The chosen site on this bacterial DUF4406 domain-containing protein posed a mixed chemical problem. A small, polar loop ran into a helix carrying both positive and negative charges, with an aromatic patch and more acidic residues alongside. An antibody had to cover the aromatics while compensating polar groups for the water it displaced.

Target sequence: MYIMIAGPYTSGSKNREKWKQNHKKMNKVAYEVHLKGHIPVIGVNVALPIIETVGFDKFEELMMPISLAMAHKCDAVLRIGGASIGADQEVEIFKGKGLPVYYNIDQISLEKV

Starting antibody Fv: VH: QVQLVQSGAEVKKPGSSVKVSCKASGGIFKDDTFSWVRQAPGQGLEWMGWIFVLLRRTNYAQKFQGRVIITADESSNTAYMELNSLKSEDTAVYYCAKDPDVDDDDVDDDDQDYLDIWGQGTMVTVSS VL: DIVLTQTPLSLPVSLGDQASISCRSSQSFLYGGREILIHWYLQKPGQSPKLLIYKTSNRASGVPDRFSGSGSGTDFTLKISRVEAEDLGVYFCSQGFGWTPTTFGAGTKLELK

Predicted structure:
Amino acid sequence: MYIMIAGPYTSGSKNREKWKQNHKKMNKVAYEVHLKGHIPVIGVNVALPIIETVGFDKFEELMMPISLAMAHKCDAVLRIGGASIGADQEVEIFKGKGLPVYYNIDQISLEKV
Amino acid sequence: QVQLVQSGAEVKKPGSSVKVSCKASGGIFKDDTFSWVRQAPGQGLEWMGWIFVLLRRTNYAQKFQGRVIITADESSNTAYMELNSLKSEDTAVYYCAKDPDVDDDDVDDDDQDYLDIWGQGTMVTVSS
Amino acid sequence: DIVLTQTPLSLPVSLGDQASISCRSSQSFLYGGREILIHWYLQKPGQSPKLLIYKTSNRASGVPDRFSGSGSGTDFTLKISRVEAEDLGVYFCSQGFGWTPTTFGAGTKLELK
């Protein structure tokens, strides 16, 4: 499956070190999803390199719109971490489609080779 | 040291708009947050909104939603506050102020918005 | 929004008196469980406000040690151990965190009897 990892990134913080910590947590979880034989998808990993190239004044234009578009192409979502409006918006897409919503990595079955 | 220098006093008619500038010098502008705070004669401080320059993200006090526009220009290191549909009650001194830089190793909490540097204020008089 | 209530609104003193100003917040913590911290400003007549105390108890640069801040939860206090003429003016408490709105108390005028 293509499994979106939905979690906090900015956390309503102006501290960019918190952004990096949140991003690292998402990527660690993505590796666990990979070990289970699924394809992890993180909207931040698609949007952020573009933002870093064209400027952070484009953050609002790129981050959520790209992440939500990616969510529409995924088979399931794994919700991680604390409060996040953006992560909850991503989860709502999957709920609206009747697709699987996971809250723990252990809920995700190993993909048969 | 960072200094904030604001544009000069203005006299406006009701229904018009005002745009106050706040030029920052001596610091790095793009990682800064600027707040706009006003004070009517004999009154307290009233927060209008802030801009986080890096993202161009703004937050406006509910009272000013739809009337205030806060912007920033990195090329001139200048923040702006525009207030539309002016009324006599908008007669006040308008301050810009800046949060401290967030470059510390304090991972637990250095997201506190306190205003360590203030501009000199801009008097805006709205008279019919 | 977080409401800050200052008391008293007017504080008449004689020079050399101890002064105490209260700031009460409408809630004790932010989303995510972080405690509220209070900042204090002094505005002298005809001047811009000046930061006195940040994060509840830290004196800003150049602020005399006769100023002290304390408190936790919903109750915060600014104390002046011996009032001098240069301390006269209006004191404001404030709070602000991350991407949330900033709020100010109504102010406390410190004035001669």

Every structure and binding outcome here was computed rather than measured. HC and LC denote the antibody's heavy and light chains, numbered sequentially along each. Each candidate was built on, and compared with, the best design so far, called the working design.

## Candidate 1

LC W99D was expected to reduce affinity sharply. The CDR-L3 tryptophan had lain against target T10, G12, S13 and K14, hydrogen bonding to the loop's backbone. The mutant could not be placed reliably, presumably because a small carboxylate could not replace that broad ring.

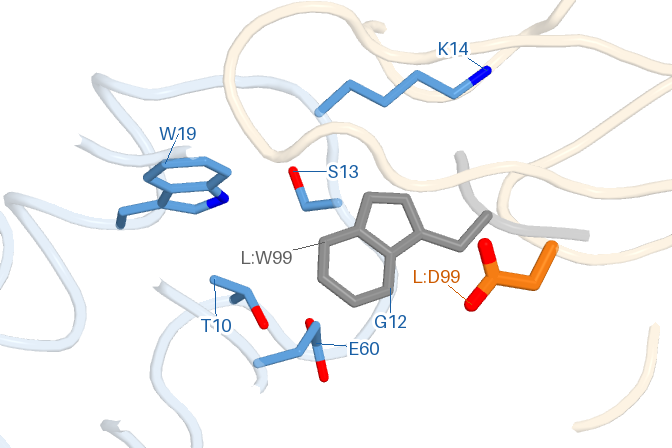
LC W99D near target T10, G12, S13 and K14, with the old side chain gray, the new one orange and target residues blue. Dashes in these pictures mark polar contacts in a single prediction; the text counts only contacts that most of the models share.

## Candidate 2

With HC D108S+D111N, the modelled interface deteriorated badly. In CDR-H3, D108 had made a backbone hydrogen bond to target K18, and D111 had hydrogen bonded to target S13 and the K14 backbone. No dependable binding mode emerged. Removing negative charge beside these lysines may have hurt, although the mutations were not separated.

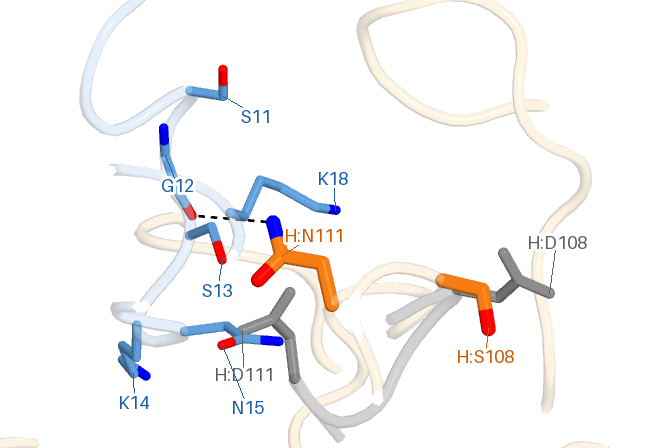
HC D108S+D111N beside target S13, K14 and K18.

## Candidate 3

HC D108E + LC G98H was also expected to cost a great deal of affinity, and its placement was uncertain. Glutamate preserved the charge near target K18 but lengthened the side chain. Histidine added bulk in CDR-L3, where the glycine backbone had hydrogen bonded to target K14. Either could have disturbed the fit.

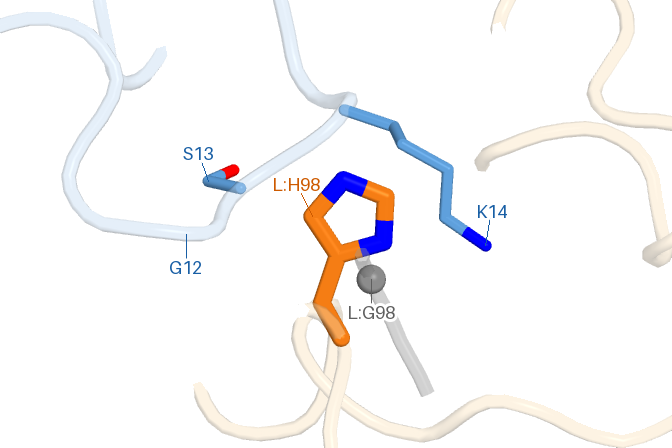
LC G98H with target G12, S13 and K14.

## Candidate 4

The modelled interface deteriorated severely with HC L55Y+D111L. L55, in CDR-H2, had nestled against target W19, F56 and F59, where tyrosine may have been too large. Leucine at 111 could not supply the aspartate's side-chain hydrogen bonding. Without a trustworthy complex, both explanations remained inferences.

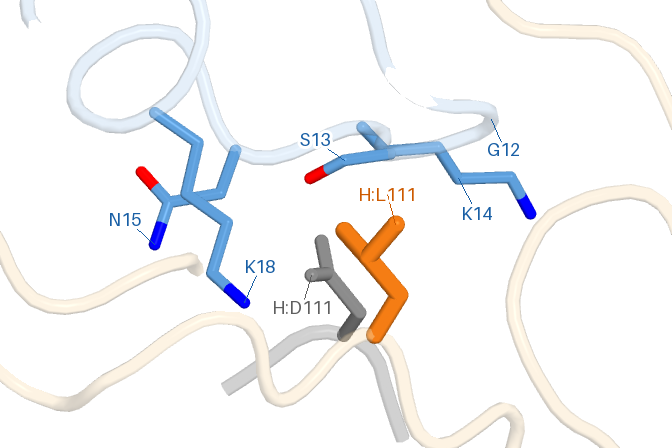
HC D111L near target S13, K14 and K18, with the variant laid onto the earlier design's pose.

## Candidate 5

HC F52W+L54I+L55F brought a large expected reduction in affinity. These CDR-H2 residues had surrounded target W19, with F52 also touching target K14 and L54 reaching target R16 and F56. All stayed hydrophobic, yet the antibody found no settled position, suggesting that shape mattered as well as greasiness.

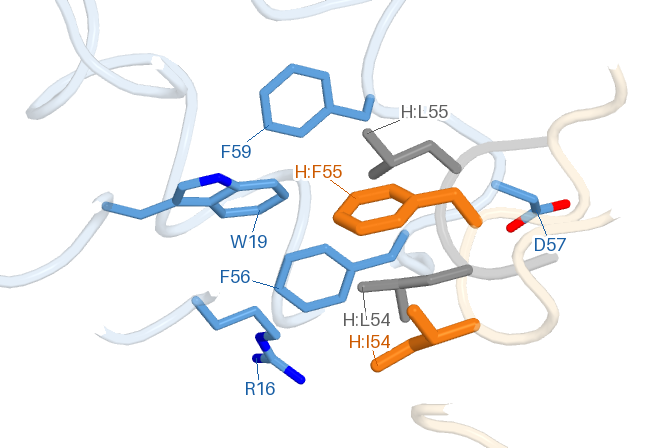
HC L54I+L55F against target R16, W19, F56 and F59.

## Candidate 6

For HC L54I+R57Y, the modelled interface again deteriorated greatly. Tyrosine could not reproduce the salt bridge from R57 to target E60, while isoleucine moved a branch next to the backbone where L54 had hydrogen bonded to target D57. The prediction was too uncertain to apportion blame.

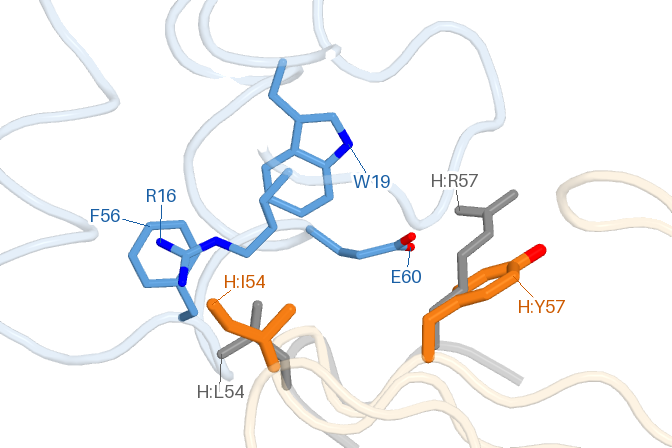
HC L54I+R57Y with target R16, W19, F56 and E60.

## Candidate 7

HC D111Y + LC G98T was expected to reduce affinity drastically, and gave no credible complex. Both original residues had hydrogen bonded to the target's S13–K14 stretch. Larger side chains may have crowded this loop, and a negative charge was lost too.

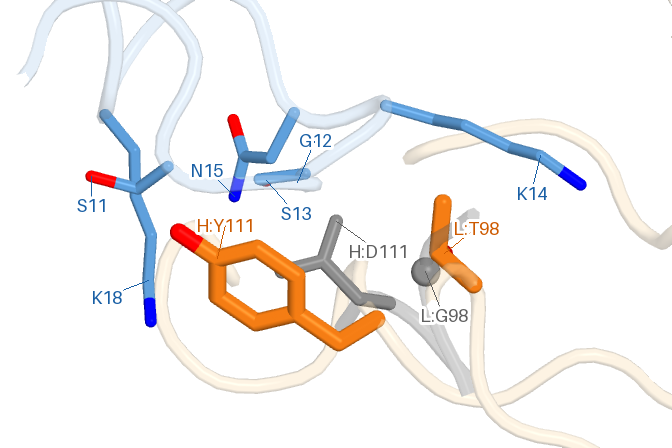
HC D111Y + LC G98T around target S13 and K14, with the variant laid onto the earlier design's pose.

## Candidate 8

HC R57K + LC G32D was expected to enhance affinity. Lysine retained the salt bridge to target E60 and also rested against that residue. In CDR-L1, the new aspartate grazed target A83, where glycine had made no lasting contact. HC L54 lost its backbone hydrogen bond to target D57. The closer lysine fit may have helped, but neither mutation was tested alone. Both entered the working design.

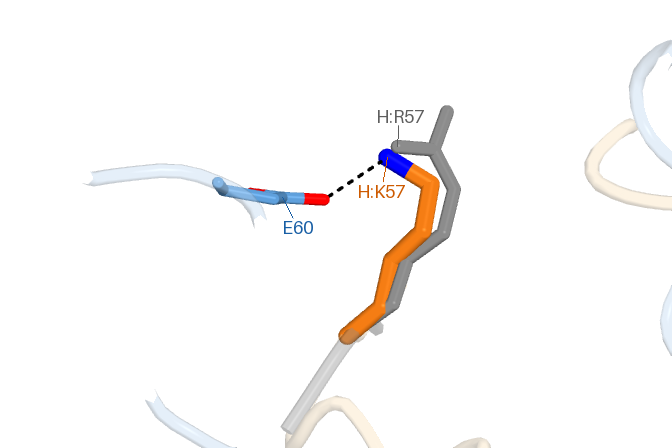
HC R57K opposite target E60.

## Candidate 9

With HC L55V + LC Y31R+G98A, the modelled interface deteriorated steeply, leaving no reliable arrangement. Valine shortened the side chain facing the target's aromatic patch. Arginine put charge where Y31 had brushed target S11, G12 and A83, and alanine added a methyl group beside target K14. Any of these might have contributed.

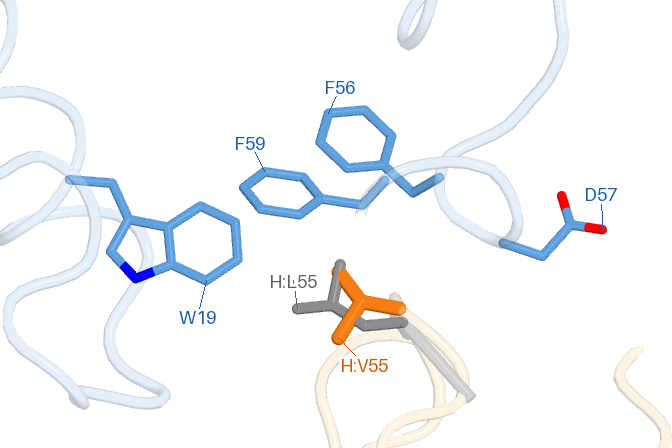
HC L55V facing target W19, F56 and F59.

## Candidate 10

The modelled interface improved with HC L55I + LC W99Y. Isoleucine held on to target W19 and F59 but gave up F56. Tyrosine reproduced the tryptophan's contacts along target T10 and G12 through K14, hydrogen bonds included, so a smaller ring apparently sufficed. The contacts did not explain the gain. Both mutations were carried forward.

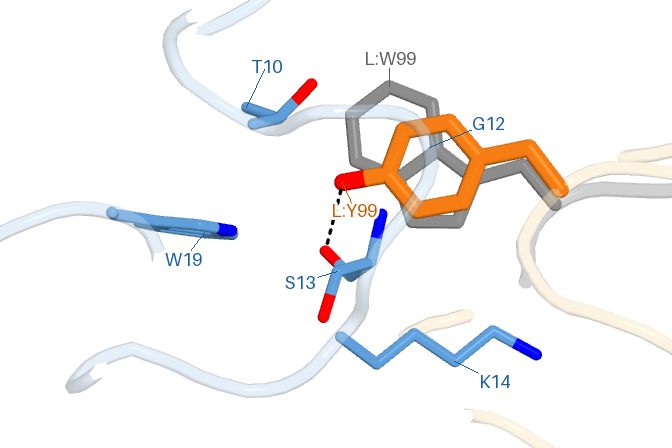
LC W99Y along target T10, G12, S13 and K14.

## Candidate 11

LC Y99Q was expected to reduce affinity substantially. Glutamine could still form hydrogen bonds, but lacked the flat ring that had covered the target's T10–K14 loop, and the complex became uncertain. Together with the aspartate result, this pointed to a need for aromatic surface.

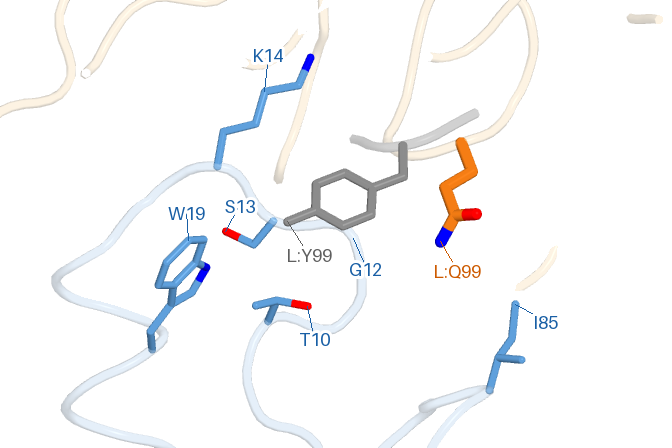
LC Y99Q near target T10, G12, S13 and K14.

## Candidate 12

HC D32S+D104Y + LC T100Q improved the modelled interface. D104 had only skimmed target N15 and E17, whereas tyrosine lay across N15, R16 and E17. HC S32, like its predecessor, made no persistent contact, and LC Q100 just reached target I85.

Elsewhere, HC D99 regained a salt bridge to target K14, HC V102 settled against that lysine, and the HC D103 backbone hydrogen bonded to target N15. Contacts from HC W50 to target K14 and HC D109 to target K18 disappeared. Swapping an acid near target E17 for a broad ring plausibly helped, though its effect was not isolated. All three mutations joined the working design.

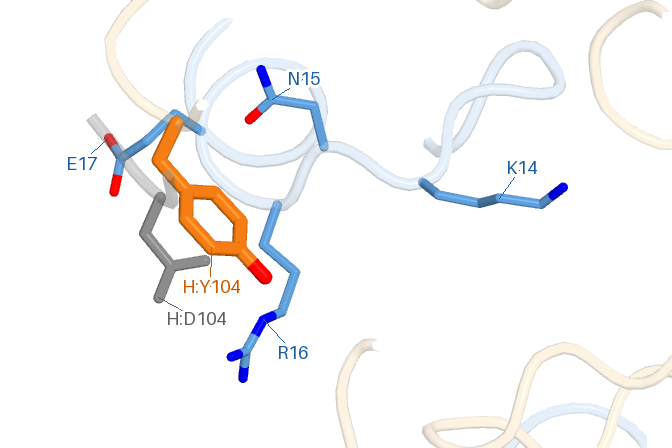
HC D104Y beside target N15, R16 and E17.

## Candidate 13

A major reduction in affinity was expected from LC Y31I+Y99K. Isoleucine lost the tyrosine's contact with target A83. Lysine merely grazed target S11, abandoning the ring's hold on the loop, and HC D111 let go of target S13. This fitted an aromatic preference at LC 99, although Y31I may have shared responsibility.

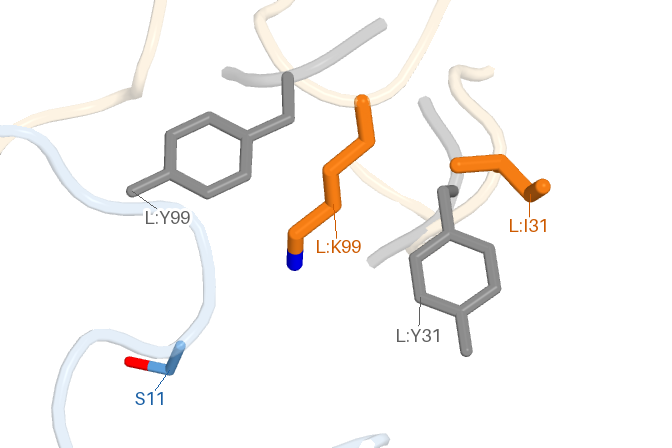
LC Y31I+Y99K near target S11, with the old binder laid onto the new pose.

## Candidate 14

Under HC V102A+V107T, the modelled interface deteriorated. Alanine kept target N15 but no longer reached K14, while threonine kept target Q21 but lost E17. The HC W50 and D109 contacts returned, as did a backbone hydrogen bond from LC Y99 to target G12, without compensating. The valines probably supplied useful nonpolar cover for the carbon stems of these charged residues.

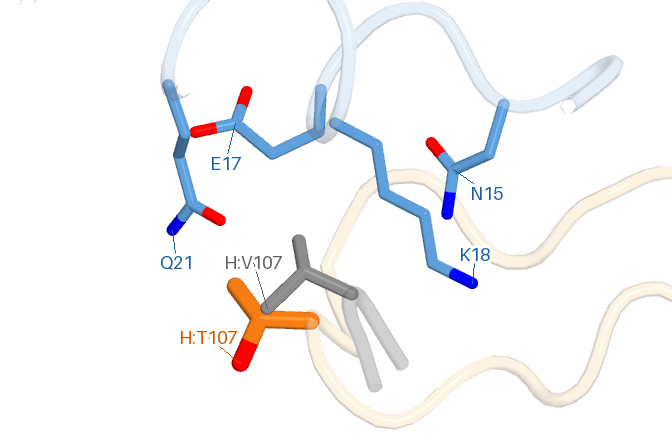
HC V107T near target E17, K18 and Q21.

## Candidate 15

LC G98H, this time alone, was expected to reduce affinity. The glycine had by now only lightly touched target G12 and K14. Histidine leaned on G12 and hydrogen bonded to the target S11 backbone, but neighbouring LC Y99 lost target T10 and S13. The new contacts seemed to come at the expense of more valuable ones.

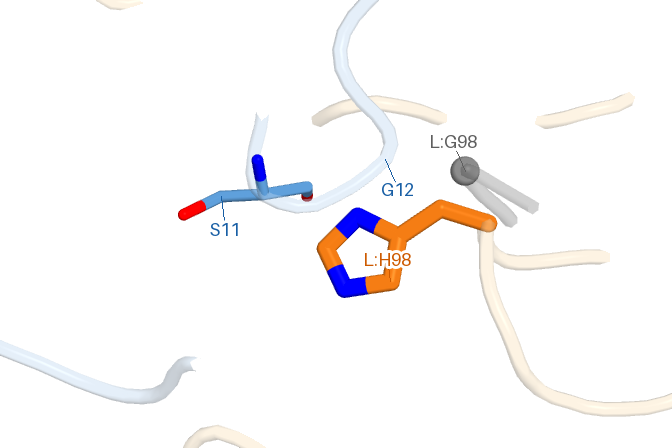
LC G98H with target S11 and G12.

## Candidate 16

HC F52G+L54N + LC D32K made the modelled interface deteriorate dramatically, with no convincing placement. Glycine removed the ring against target K14 and W19, asparagine put a polar group by target W19 and F56, and lysine reversed the charge near target A83. Lost hydrophobic cover was a likely, but unseparated, cause.

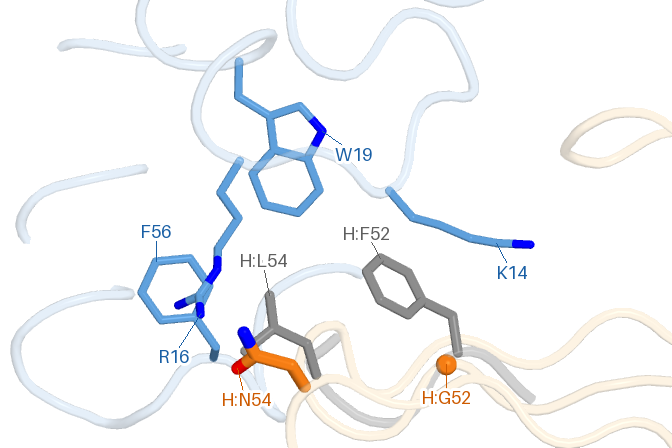
HC F52G+L54N near target K14, R16, W19 and F56, with the variant laid onto the earlier design's pose.

## Candidate 17

LC G96R was expected to enhance affinity. Neither glycine nor arginine at this CDR-L3 position touched the target consistently, so the effect was presumably indirect. HC D99 drew against target K14 as HC T33 and LC Y99 withdrew from it, and HC Y104 exchanged packing against target N15 for a backbone hydrogen bond. These shifts offered no clear explanation. The mutation was kept.

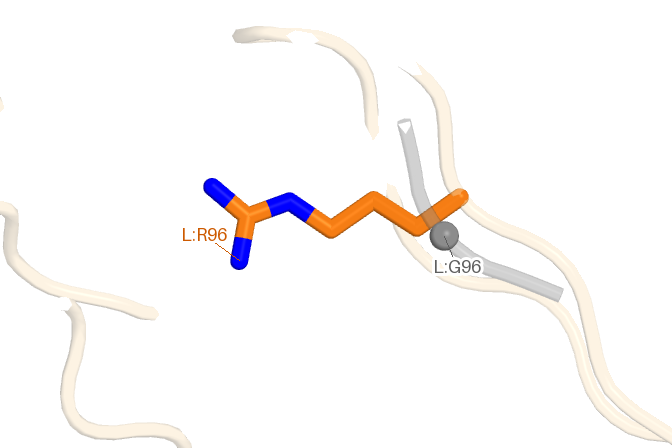
LC G96R, with no target residue close enough to be drawn.

## What the target wants

The best design overall was candidate 17, carrying HC D32S+L55I+R57K+D104Y and LC G32D+G96R+W99Y+T100Q. Its interface was confidently modelled, and its expected affinity was far above that of the starting antibody.

Final sequences: VH: QVQLVQSGAEVKKPGSSVKVSCKASGGIFKDSTFSWVRQAPGQGLEWMGWIFVLIRKTNYAQKFQGRVIITADESSNTAYMELNSLKSEDTAVYYCAKDPDVDYDDVDDDDQDYLDIWGQGTMVTVSS VL: DIVLTQTPLSLPVSLGDQASISCRSSQSFLYDGREILIHWYLQKPGQSPKLLIYKTSNRASGVPDRFSGSGSGTDFTLKISRVEAEDLGVYFCSQRFGYQPTTFGAGTKLELK

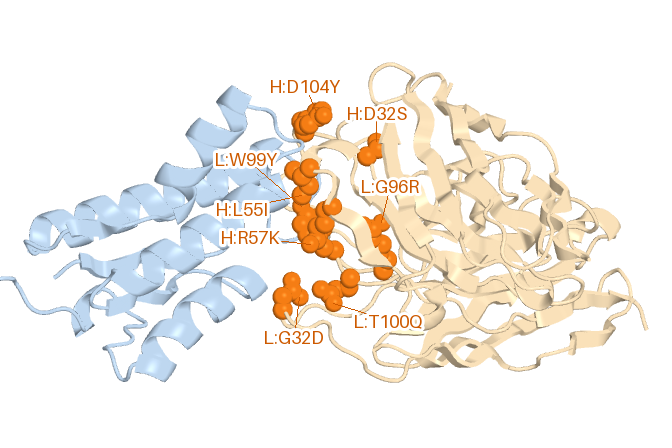
The final complex, with the target pale blue, the binder pale orange and side chains that differ from the start as orange spheres.

The predictions favored an aromatic ring at LC 99 over the target's T10–S13 loop, with glycine beside it at LC 98. Around target W19, F56 and F59, they favored closely fitted hydrophobes: HC F52, L54, and isoleucine or leucine at 55. HC V102, Y104 and V107 lay along the target's K14–Q21 stretch, where CDR-H3 backbone groups hydrogen bonded to target N15.

The favored design also matched charges, pairing HC D99 and D113 with target K14, HC D111 with target K18, HC D31 with target R16, and HC K57 with target E60.

The predictions most clearly disfavored nonaromatic polar residues at LC 99 and histidine at LC 98. Replacing HC D111, trimming or polarizing the CDR-H3 valines, and putting larger rings or polar groups into the CDR-H2 hydrophobic cluster also looked unfavorable, though that evidence came only from combined mutations.